Shaping a helical minibinder against an ESAT-6-like protein

The starting design is an 80-residue minibinder with two helices joined by an acidic loop. Its target is an ESAT-6-like protein from Mycobacteriaceae, and the model cannot say with confidence how the two sit together. All structures and outcomes here are computed predictions, not measurements, and only experiments could confirm them.

The target sequence, which may be one domain of the protein: MAELQVEPSELVAVSHELATVADGLRTGIASLDNDVSGLIGTGWTGTAASAYAGVWKEWHEGAAQVAAGLTRMSALLNDAAAHYTNTDSAGAGHISGSGL

The starting binder: DEIIEQIRKLKQLAREQKEMNVEFMSEVKKKKDEDDPDDSDNDEFEKFFERMFRGAEKDKPKLARVGELLDRVEKLLERR

Co-folded model of the target and the binder:
Amino acid sequence: MAELQVEPSELVAVSHELATVADGLRTGIASLDNDVSGLIGTGWTGTAASAYAGVWKEWHEGAAQVAAGLTRMSALLNDAAAHYTNTDSAGAGHISGSGL
Amino acid sequence: DEIIEQIRKLKQLAREQKEMNVEFMSEVKKKKDEDDPDDSDNDEFEKFFERMFRGAEKDKPKLARVGELLDRVEKLLERR
Repeated sequence: MAELQVEPSELVAVSHELATVADGLRTGIASLDNDVSGLIGTGWTGTAASAYAGVWKEWHEGAAQVAAGLTRMSALLNDAAAHYTNTDSAGAGHISGSGL
Repeated sequence: DEIIEQIRKLKQLAREQKEMNVEFMSEVKKKKDEDDPDDSDNDEFEKFFERMFRGAEKDKPKLARVGELLDRVEKLLERR
């Protein structure tokens, strides 16, 4: 009875949104990585620098895990949407134009 | 159900990232209160935290959007 309550196009839309967020996170992570690595690599050394590099590494890994999980969830939602499309095919919004 | 379990893991990861952002902001504020003009590490440390702070601020709305999207998926999949 849940077939009519699940919109395949909504699952695809959420999948796309998740992929977009993952890509934005990866871009932000790379930009921050350049900034932090340049700062640490330019002469900031010692026990304090090593400790804060560790904090940054944990933050970076956490953000990377979120981005990777979002990519995986996007794939899972696309697969789920395909299953629901098989039972109640809605138009894909495909418009071929006027050249019939 | 694998999709529901992944939703829960992603929500947990997003919450942990938000907690790191809050803790990071607290460290930046504490460092400013403890300024030492003779410590050259202090200047580089402030630059490091300012850049991390800006990164955390950019991530905050993205993490909120993730939570909203995951909540919507969870409702769609658990409804029968």

Each variant is made from the incumbent, the best design so far, and compared with it. Edits are always in the binder, and the target's residues are labelled as such.

The first variant combines N21T, M52I and K58R, and it is expected to enhance affinity. The binder now has a defined position. T21, on the first helix, hydrogen-bonds to target W59, while I52, on the second, nestles among target L32, D35, V36 and L39, a mostly greasy patch that suits a branched hydrocarbon. R58 finds no lasting partner. T21 and I52 are the likelier contributors, but the edits cannot be judged separately. All three carry forward.

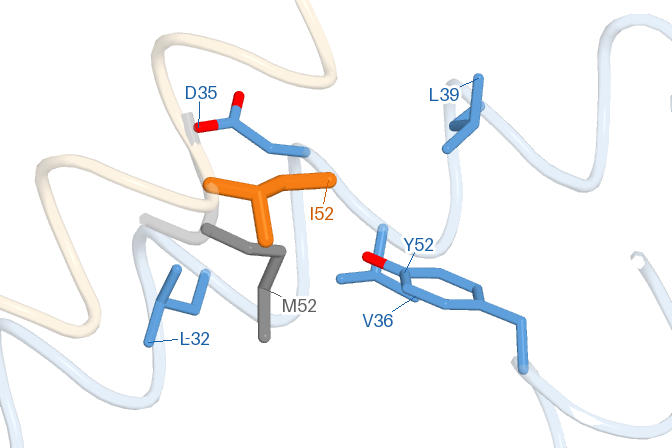
M52I near target L32, D35, V36, L39 and Y52, with the old binder laid onto the new pose, the old side chain gray, the new one orange and target residues blue. Dashes in these pictures mark polar contacts in a single prediction; the text follows the consensus of the predictions, so the two can differ.

With A14T in the first helix, computed binding goes down. Alanine only grazes target V66, and threonine does no more. Elsewhere, binder Q6 reaches target L76 and binder K31 reaches target Y52, so the contacts do not explain the loss. Threonine's weaker preference for helices may play a part. A14 stays.

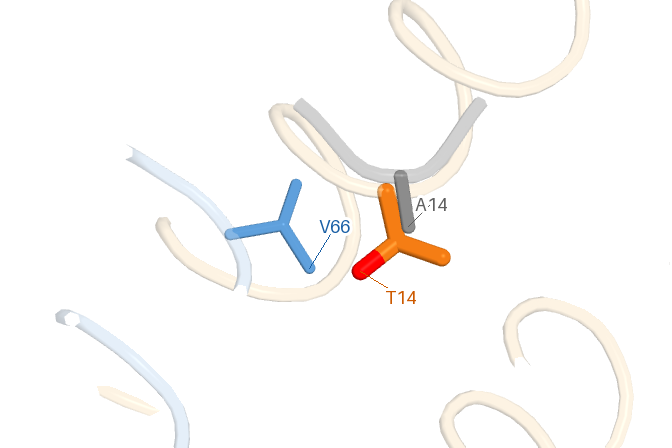
A14T beside target V66.

R65E reverses a charge on the second helix and leaves predicted affinity about where it was. The arginine's salt bridge to target E17 disappears, and the glutamate lies against target V21 instead. Either that bridge is worth little or the new contact makes up for it. The incumbent keeps R65.

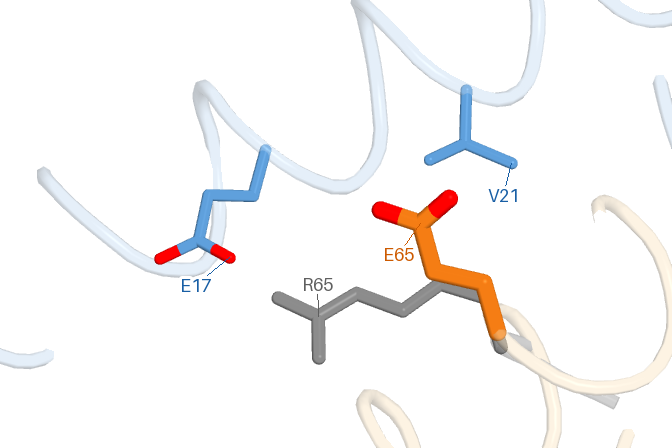
R65E with target E17 and V21.

Pairing I52M with K62L makes little difference to computed binding. Methionine at 52 keeps target L32 and picks up W56, but leaves D35, V36 and L39. Leucine at 62 trades the lysine's hydrogen bond to the backbone of target G24 for nonpolar contact with target V21 and L25. The pose shifts, and binder F45 and F48 lose their respective contacts with target L39 and G38 while others form. These changes may simply cancel, and neither edit is kept.

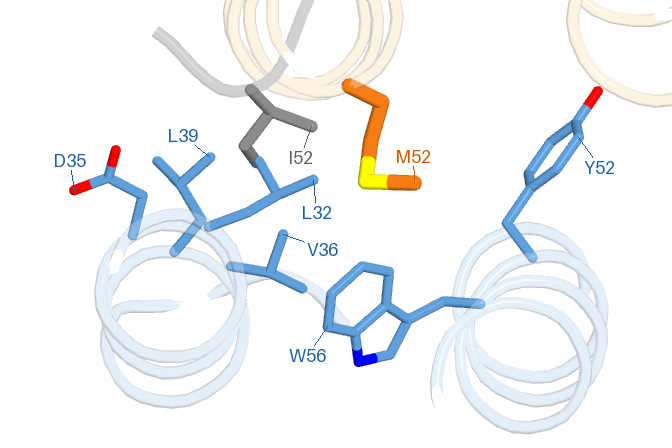
I52M among target L32, D35, V36, L39, Y52 and W56.

I52R together with L69M brings a large predicted loss. The model can no longer place the binder reliably. I52 was tucked against target L32, V36 and L39, and L69 against target E17 and L18. Burying arginine's charge among hydrocarbons is the more obvious suspect, since methionine keeps position 69 nonpolar, but the pair does not prove it. Both are discarded.

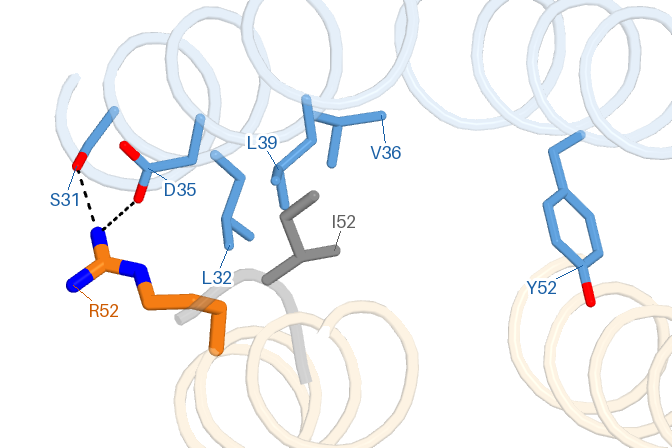
I52R with target S31, L32, D35, V36, L39 and Y52.

A variant carrying I7Q, L13F and L69D is far less likely to bind, by the model. It too lacks a dependable pose. In the incumbent, I7 rests on target M73, L13 skims target Q65 and V66, and L69 covers target E17 and L18. Aspartate at 69 would put a negative charge beside the target's glutamate, and glutamine at 7 would make a greasy contact polar. Either could be costly, as could the bulkier ring at 13. The incumbent stands.

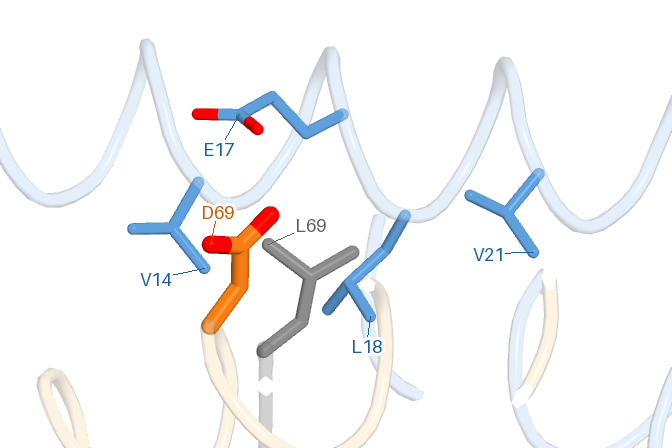
L69D near target V14, E17, L18 and V21, with the variant laid onto the earlier design's pose.

Predicted affinity increases with V73A, in the second helix. Valine touches target V14 and L77; alanine keeps only the latter, while neighbouring binder R72 now settles against target V14. A smaller side chain may let the helices nest more comfortably, and alanine also favors helical structure. This variant becomes the incumbent.

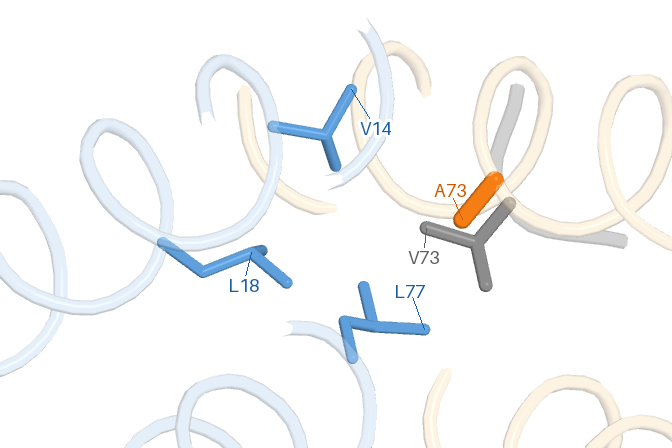
V73A with target V14, L18 and L77.

When L10F, F48I and R65F arrive together, computed binding drops sharply. No convincing arrangement of the complex remains. Binder L10 had fitted against target G69 and L70, F48 had spread across target D35, G38, L39 and T42, and R65 had paired with target E17. A target glycine allows close approach, so a ring at 10 may crowd the fit, while isoleucine at 48 may cover too little. Losing the salt bridge seems an insufficient explanation, given R65E. None of these edits survives.

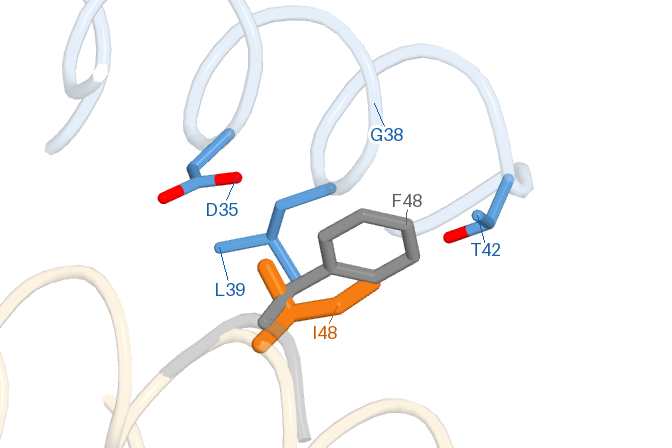
F48I facing target D35, G38, L39 and T42.

The combination of L70I and R72K is expected to reduce affinity greatly. The binder's position again becomes uncertain. Its L70 had leaned on target L18, and its R72 had lain over target V14 while forming a salt bridge with target E17. Both edits preserve chemical class, so shape may be the issue: isoleucine branches nearer the backbone, and lysine lacks arginine's broad, flat tip. Their effects cannot be separated, and both are dropped.

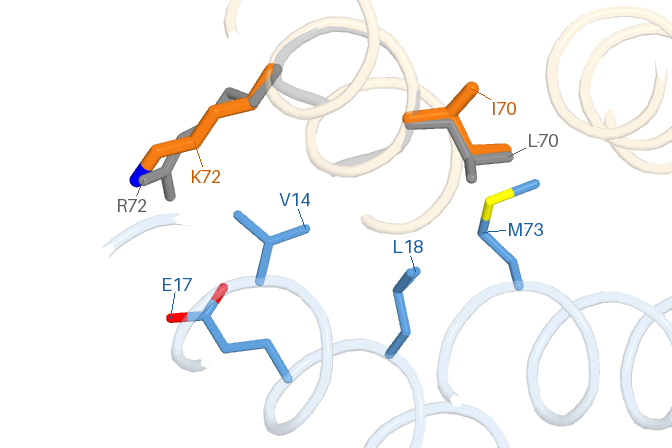
L70I and R72K with target V14, E17, L18 and M73.

D59M, midway along the second helix, gives a large predicted gain. Aspartate held a charge against target L25. Methionine keeps that contact and extends to target G28 and W59, plausibly filling the space over the glycine while sparing the cost of burying an acid. Binder V66 also meets target V21, though binder K62 gives up its hydrogen bond to the backbone of target G24. M59 joins the incumbent.

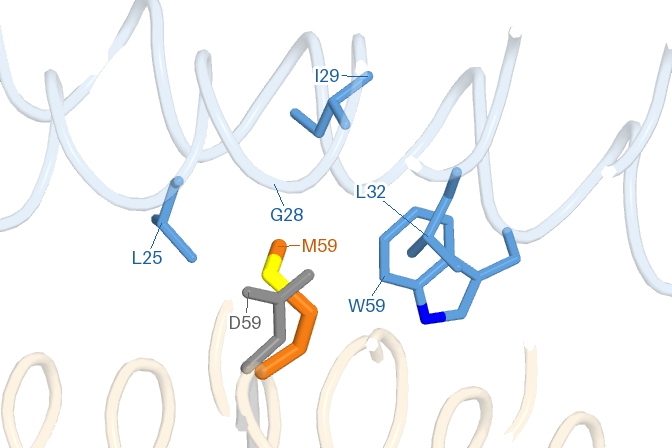
D59M among target L25, G28, I29, L32 and W59.

With F24S and F45K, predicted affinity decreases. F24, on the first helix, lies against target Y52, V55, W56 and W59, whereas serine just brushes V55. Lysine at 45 retains the phenylalanine's contacts with target L39 and W44 and adds T42. Emptying the aromatic cluster at 24 looks like the greater cost, although a charge at 45 may also hurt. Both phenylalanines stay.

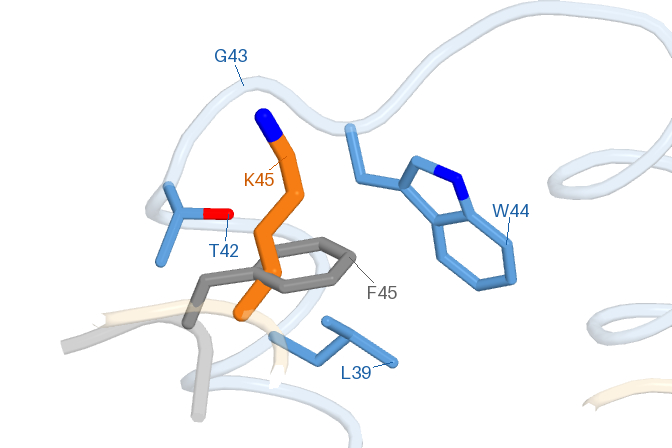
F45K with target L39, T42, G43 and W44.

M20Q and V28T make the first helix more polar, and computed binding goes up. Glutamine at 20 has only slight contact with target E58 and W59, where methionine sat more firmly. Threonine at 28 resembles valine in shape and still lies against target Y52, but now hydrogen-bonds to it too. Binder E27 gains contact with target V55, and binder F49 with target Y52. The hydrogen bond is an appealing explanation, though neither edit is tested alone. Both are kept.

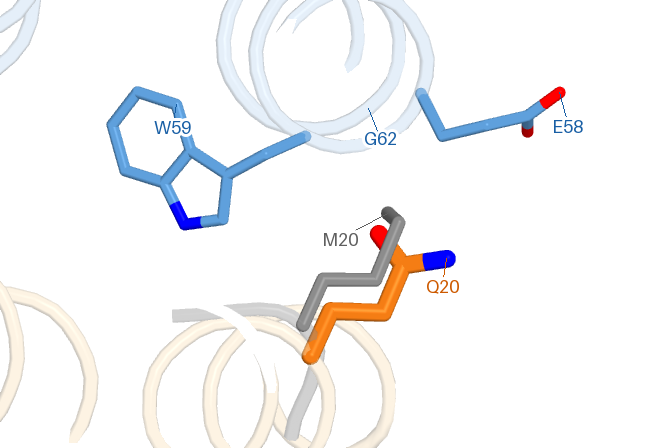
M20Q beside target E58, W59 and G62.

L13Q has no appreciable effect on predicted affinity. Leucine by now rests against target Q65 and V66, and glutamine makes only glancing contact with them. That suggests a rim position whose hydrophobic contact adds little. L13 remains.

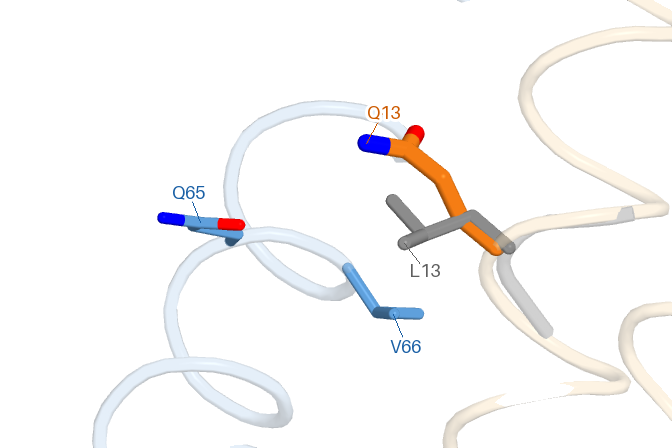
L13Q with target Q65 and V66.

Combining I3L with A56Y makes the design much less likely to bind, by the model. Leucine at 3 engages target M73 and L76, where isoleucine only skimmed target M73 and L77. Tyrosine at 56 presses against target L32, W56 and W59, where alanine scarcely reached L32. Meanwhile, the recently gained contacts of binder E27 and F49 vanish. The large ring may wedge the helices apart, although I3L could share responsibility. Neither edit carries forward.

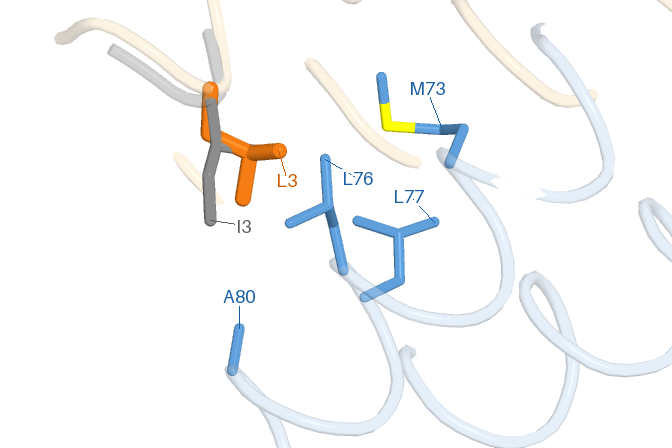
I3L near target M73, L76, L77 and A80.

After L76I, near the end of the binder's second helix, computed binding is essentially unchanged. Both side chains lie against target E10 and L11, so this spot seems indifferent to where the chain branches. The incumbent is retained.

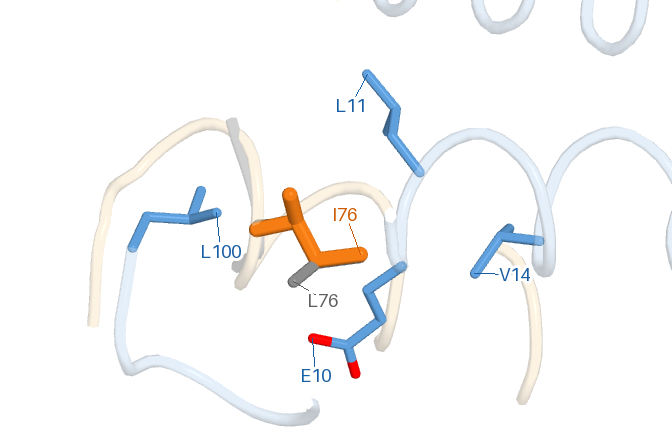
L76I with target E10, L11, V14 and L100.

L76Y with R80Q yields a predicted gain. Tyrosine keeps the contacts with target E10 and L11, and its ring and hydroxyl may suit that mixed surface. At the binder's tip, arginine hardly reached target L4, whereas glutamine lies against target Y84. Binder L10 also gains target M73, and binder R72 adds a salt bridge to target E10. The credit belongs to the pair, and both enter the incumbent.

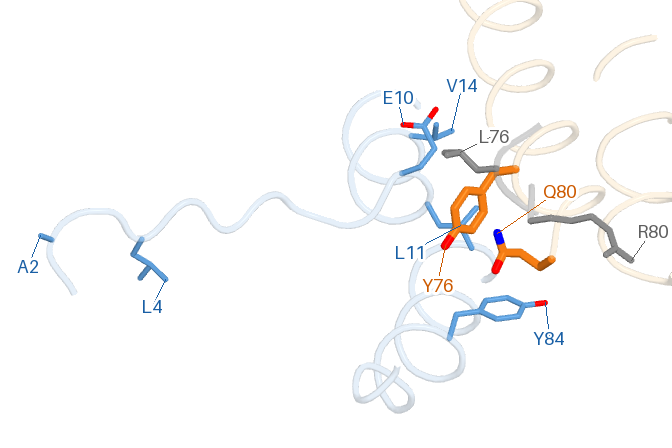
L76Y and R80Q with target A2, L4, E10, L11, V14 and Y84.

R72H neither raises nor lowers predicted affinity to any clear degree. Arginine forms salt bridges with target E10 and E17; histidine replaces them with a hydrogen bond to E10 and still covers target V14. A flat polar group may be enough here, even without a full charge. R72 stays.

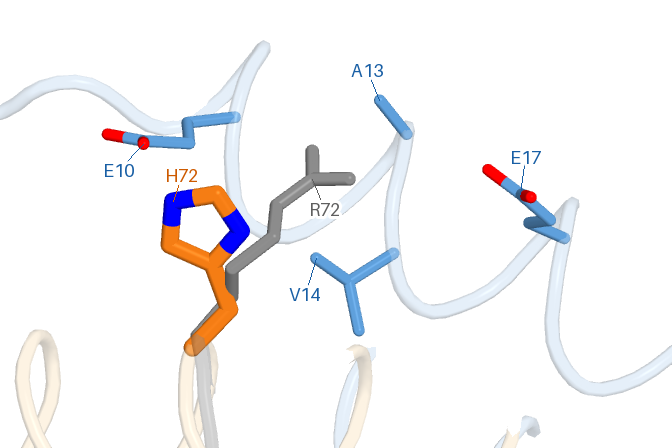
R72H with target E10, A13, V14 and E17.

The best design overall carries M20Q, N21T, V28T, M52I, K58R, D59M, V73A, L76Y and R80Q. It has a confidently modelled interface and is expected to bind far better than the start.

Its sequence: DEIIEQIRKLKQLAREQKEQTVEFMSETKKKKDEDDPDDSDNDEFEKFFERIFRGAERMKPKLARVGELLDRAEKYLERQ

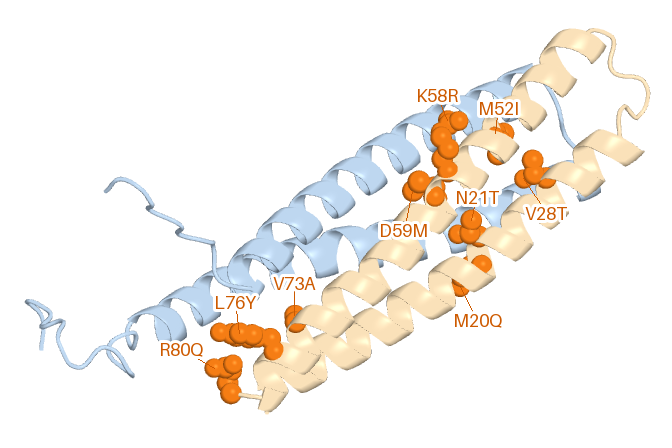
The whole final complex, with the target pale blue, the binder pale orange and side chains that differ from the start as orange spheres.

For this target, the predictions favor a long hydrophobic seam shared by both binder helices. In the middle, they favor a flexible nonpolar side chain at 59, reaching target L25, G28 and W59, and an aromatic at 24 against target Y52, W56 and W59. Toward the binder's loop, F45, F48, F49 and I52 cover the surface around target L39. At the other end, I7 and L10 meet target M73, L69 and L70 meet target L18, and a small residue at 73 is preferred opposite target L77. Of these, only 59 and 73 are supported by single edits.

Polar groups fit where they have partners: Q17 at the backbone of target W59 and A63, T21 at target W59, T28 at target Y52, and R51 at target D35. Arginines at 65 and 72 meet the target's glutamates, though each can be replaced at little predicted cost. Y76 and Q80 are favored together, beside target L11 and Y84 respectively.

The predictions argue against an acid at 59 and threonine at 14. More tentatively, because the edits came in groups, they discourage charges at 52 and 69, bulky rings at 10 and 56, shrinking the phenylalanines at 24 and 48, and even mild substitutions at 70.